Q: The target is an Actinomycetes protein of the polyketide cyclase / dehydrase and lipid transport family.

Target sequence: MSRLPHVWGATSDEVLRDYPADRLLDGRTTAMTRAVRVAAPRELSWRWLCQIAVAPYSYDLLDNRGRRSPRELTPGADELHVGKLMMIFRVTSYEPGHHWTGVTTPGAARLFGPVAVTYAAEPDGSDPTASRMVCRLVSEVDGRVARVRAPLLAWGDLVMMRKELLTLKQLAERDAERSRSPLA

Starting minibinder: SEEEALFRFLLYLAIFQSILDLVERYIKNSEGEDPEEAFDAFDEGLKARFKEVFKAFGRDELFKKLFN

All structures and binding effects here are computed by a model, not measured.

In the first candidate, I19F replaces a binder isoleucine that touches target V159. Does it leave the binder's affinity intact?

A: No, predicted affinity drops sharply. The model cannot place this candidate reliably, so its contacts are unknown. A phenyl ring may be too bulky for the space beside target V159.

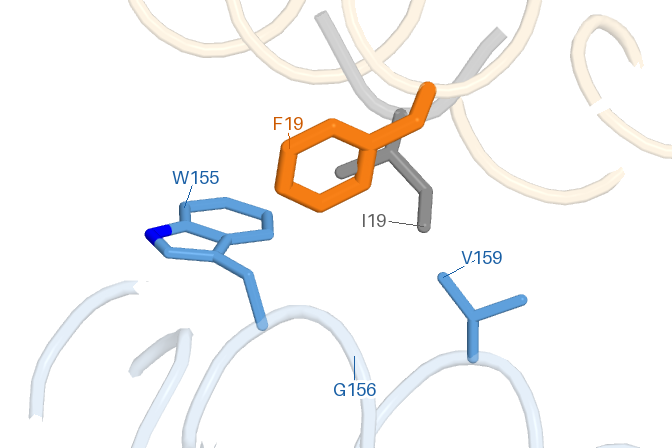
I19F near target W155, G156 and V159, with the old side chain gray, the new one orange and target residues blue. Only one of the repeated predictions is pictured each time, with dashes for its possible hydrogen bonds; the text follows the consensus of the predictions, so the two can differ.

Q: Binder F54 rests against target L61. Can the F54I variant out-bind the running best, the starting design?

A: No, it is predicted to fall far short, with no dependable binding arrangement. The shorter, branched isoleucine probably cannot cover target L61 as the ring does.

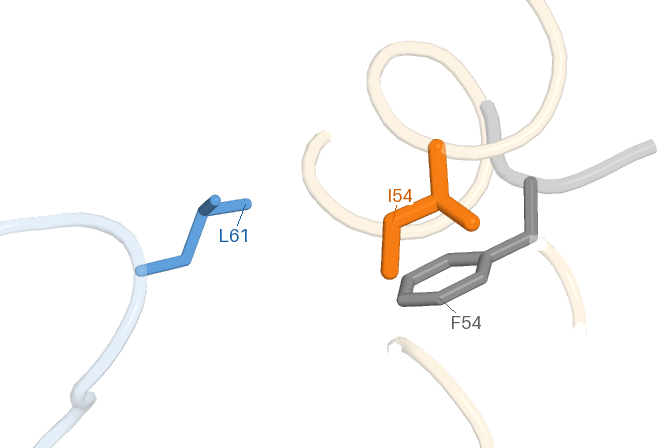
F54I beside target L61.

Q: Binder E36 hydrogen-bonds to target W8. Would E36K, together with F54K at the contact with target L61, make the binder better?

A: Probably not; it looks far worse, and the modelled complex is uncertain. Lysine plausibly suits a leucine contact poorly, but the charge reversal at binder position 36 could also contribute.

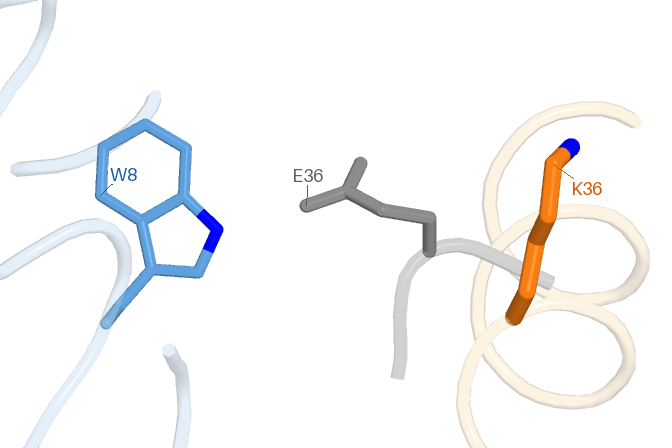
E36K near target W8, with the variant laid onto the earlier design's pose.

Q: Binder F42 touches target V159. Rate F42Q as a modification to binding.

A: Very harmful, most likely. No trustworthy complex is predicted, perhaps because a polar amide is a poor substitute for a ring against nonpolar valine.

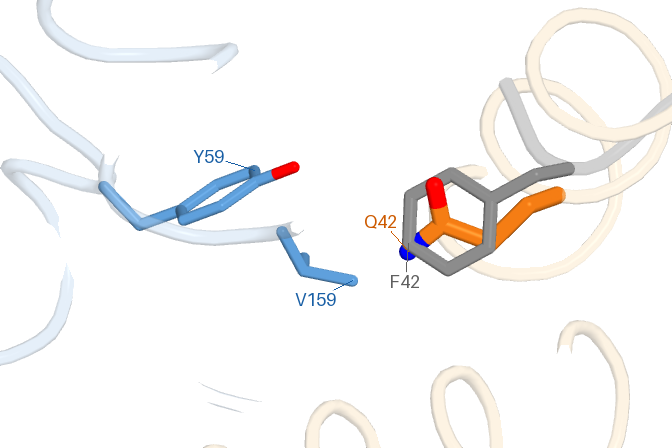
F42Q with target Y59 and V159.

Q: Binder F39 contacts target L4, W8, L158 and R162. Is F39E harmful or helpful to the complex?

A: Harmful, and severely so in the prediction, which leaves the binder's placement unresolved. Glutamate could in principle pair with target R162, but burying its charge among the other three residues probably costs more.

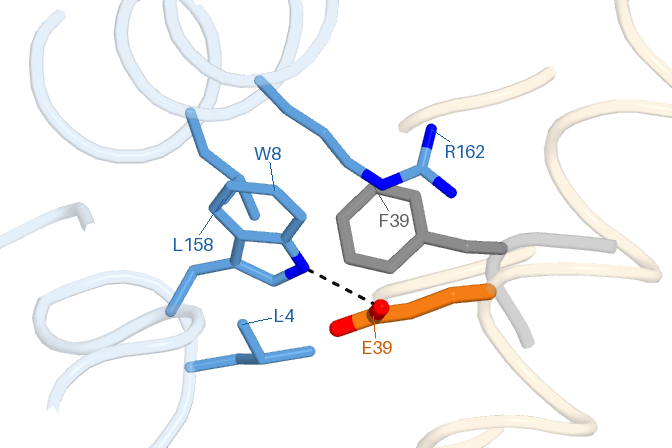
F39E among target L4, W8, L158 and R162.

Q: Binder L22 lies against target W155. In your opinion, does L22Y push affinity up or down?

A: Down, and by a lot, according to the model, which finds no convincing fit. Tyrosine's larger ring and polar hydroxyl may both be hard to accommodate there.

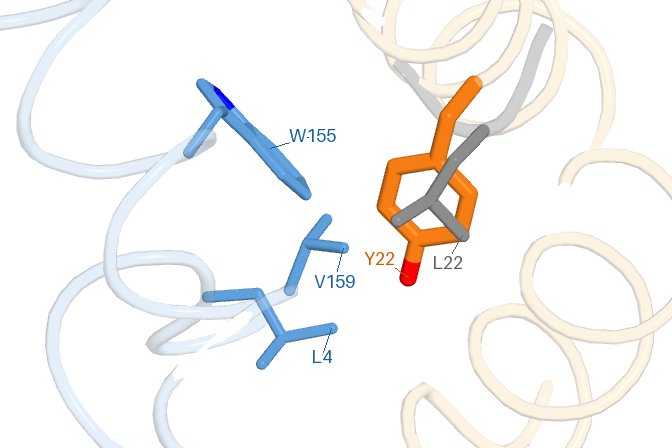
L22Y with target L4, W155 and V159.

Q: Binder P35, at the start of the second helix, touches target S2. Does affinity survive P35D?

A: No, predicted affinity falls steeply, and the new contacts cannot be trusted. Proline may offer a rigid, uncharged surface that aspartate lacks.

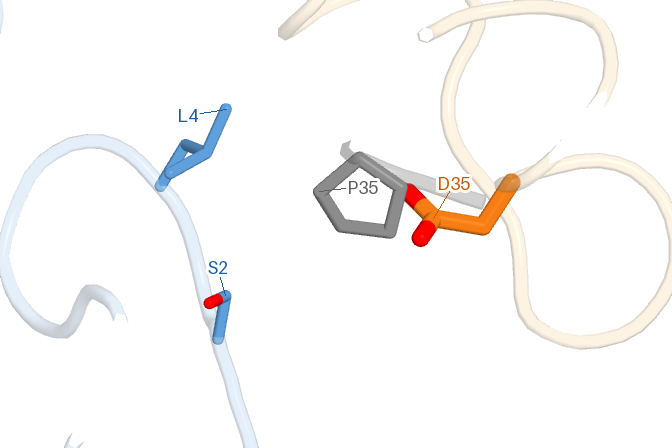
P35D near target S2 and L4, with the variant superimposed on the earlier design's pose.

Q: Binder I19 meets target V159, and binder L46 meets target Y59. Can a candidate with I19V and L46F out-bind the running best?

A: No, it falls far short in the prediction. Both new residues keep the same partners, so the contacts do not explain the loss. Valine may underfill its space, or phenylalanine may crowd its own.

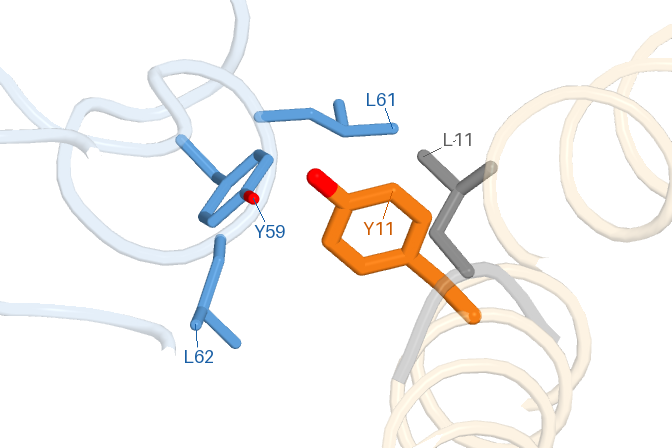
L11Y with target Y59, L61 and L62.

Q: To keep the candidates in order, one comes just before that pair: L11Y with F42Y, where binder L11 touches target L61 and L62, and binder F42 touches target V159. Can it out-bind the running best?

A: No, it is also predicted to fall far short, and unlike I19V with L46F, it has no reliable placement. Both mutations add a hydroxyl to a nonpolar contact, a likely penalty, though neither is isolated.

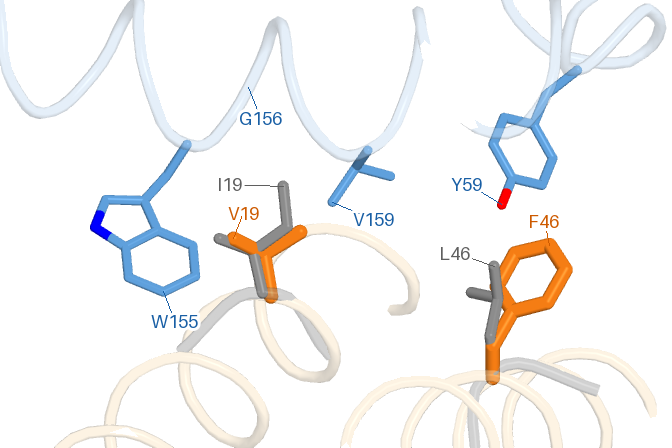
I19V and L46F with target Y59, W155, G156 and V159.

Q: Binder V23 touches target W155. How do you rate V23P combined with P35D, at the contact with target S2?

A: Harmful, most likely. In the model, P23 still reaches target W155, but D35 has no lasting partner. Binder Y26 loses its hydrogen bond to the target L4 backbone and its contact with W155, and binder E36 loses its bond to target W8. Proline may distort the first helix, although P35D is already unfavorable alone.

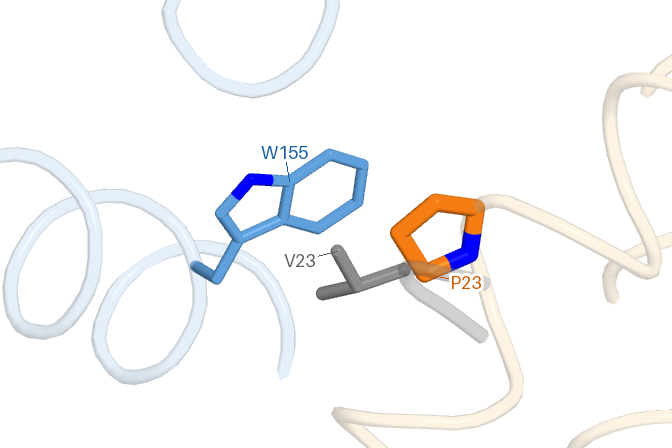
V23P beside target W155.

Q: Is E36F, replacing the binder glutamate bonded to target W8, harmful or helpful?

A: Neither; it is predicted to be roughly neutral. F36 makes no persistent contact with the target, suggesting that this hydrogen bond is dispensable. The starting design remains the running best.

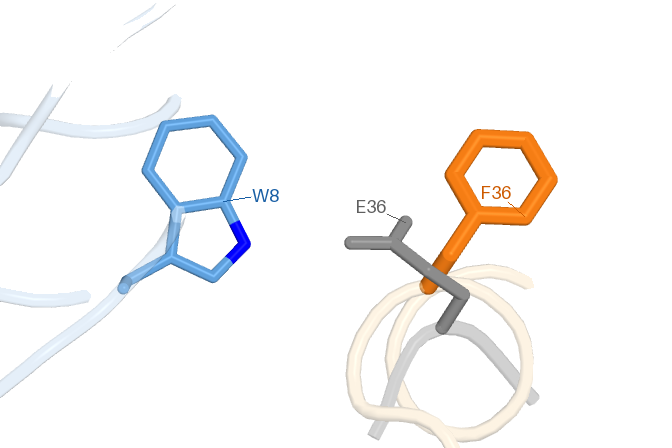
E36F near target W8.

Q: Which way does L22F, at the binder's contact with target W155, push affinity?

A: Down, in the prediction. F22 still meets target W155, and the backbone of binder L66 gains a hydrogen bond to target R68. However, target L4 loses both its backbone bond with binder Y26 and its contact with binder F39. The larger ring may nudge those neighbors out of position.

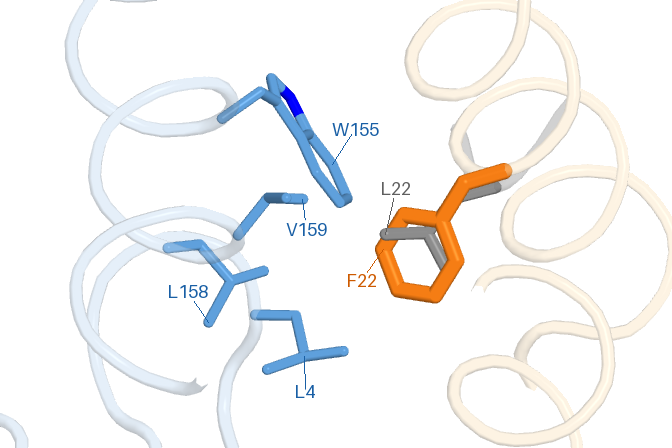
L22F with target L4, W155, L158 and V159.

Q: Does I19K, replacing the binder isoleucine against target V159, leave affinity intact?

A: No, computed affinity drops greatly, and no well-defined complex emerges. Burying a charge on this nonpolar patch is probably costly.

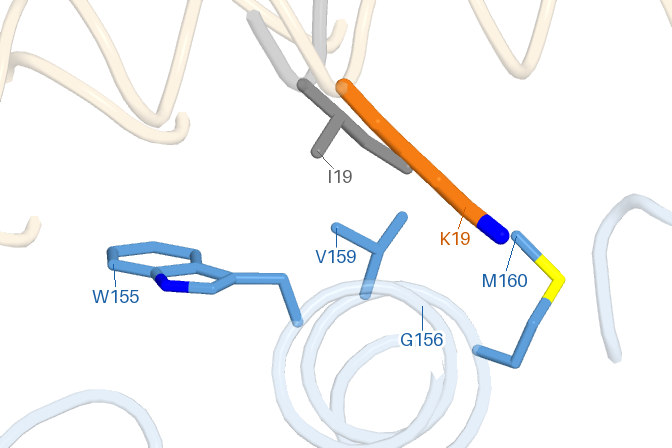
I19K with target W155, G156, V159 and M160.

Q: Binder I15, in the first helix, touches target Y59 and L62. Can I15F out-bind the running best?

A: Yes, it can, by a wide predicted margin. F15 keeps both contacts and also reaches target V159 and M160. The ring seems to fill space that isoleucine leaves open, bridging two stretches of the target. This candidate becomes the running best, and I15F is carried forward.

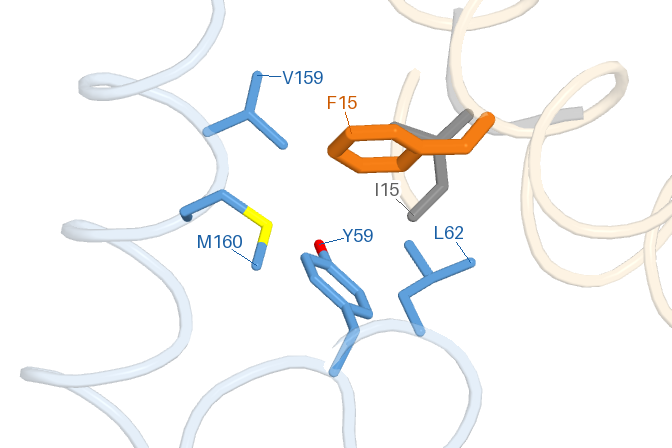
I15F among target Y59, L62, V159 and M160.

Q: Would adding L22K, where the binder leucine meets target W155, make the binder better?

A: Probably not; it looks far worse than the running best. In the model, K22 still touches target W155 and binder E36 gains a salt bridge to target R162, but binder F39 loses target L4. Lysine likely matches this nonpolar surface less well than leucine, which stays.

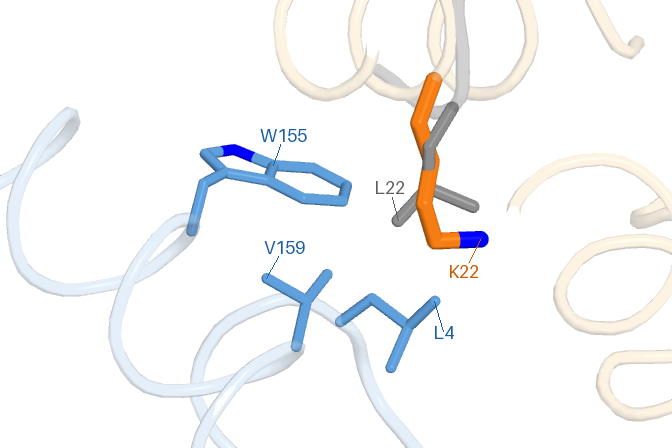
L22K with target L4, W155 and V159.

Q: Binder D34 sits in a loop without a regular target partner, while binder F39 touches target L4, W8, L158 and R162. Rate D34T with F39L.

A: Beneficial, most likely: predicted binding improves, and both are kept. T34 also stays clear of the target. L39 retains target L4 and R162 but gives up W8 and L158, and binder E36 gains a hydrogen bond to target S2. A smaller side chain may let the second helix settle differently, or threonine may alter how that helix begins. Neither mutation can be credited alone.

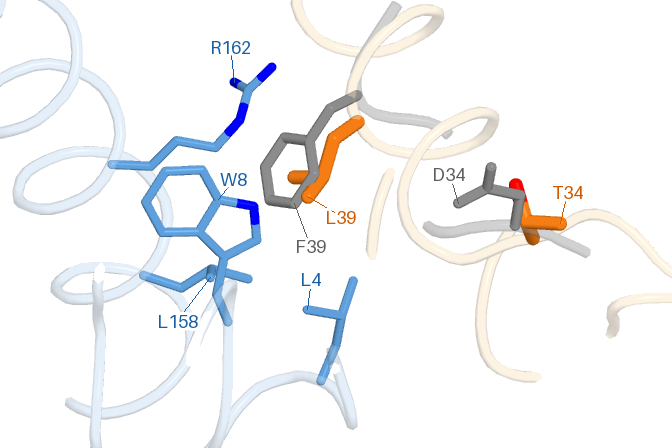
F39L and D34T with target L4, W8, L158 and R162.

Q: Which design is best overall?

A: The one carrying I15F, D34T and F39L. It is predicted to bind far better than the start, with a confidently modelled interface.

Final sequence: SEEEALFRFLLYLAFFQSILDLVERYIKNSEGETPEEALDAFDEGLKARFKEVFKAFGRDELFKKLFN

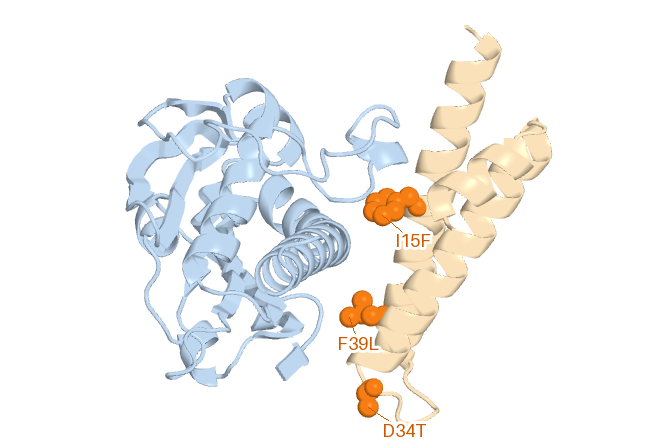
The final complex, with the target pale blue, the binder pale orange and the side chains changed by I15F, D34T and F39L as orange spheres.

Q: What does this target want from a binder?

A: The predictions favor a closely fitted nonpolar face. At its center, phenylalanine at binder position 15 links target Y59 and L62 with V159 and M160. On one side, binder L11, F50, F54 and F67 gather around target L61, and binder L46 meets target Y59. On the other, binder I19 and F42 cover target V159, while binder L22, V23 and Y26 cover target W155. Position 39 appears to need a nonpolar residue, with leucine doing well alongside T34.

Polar contacts complete the modelled interface: binder Y12 and Y26 bond to the backbones of target L62 and L4, respectively, and binder D43 pairs with target R162, though no candidate mutates these three. Binder position 36 looks more forgiving.

The predictions favor keeping isoleucine at 19, leucine at 22, proline at 35 and phenylalanine at 42 and 54. They disfavor charged or polar groups at the nonpolar contacts, aromatic rings at 19 and 22, and possibly proline within the first helix.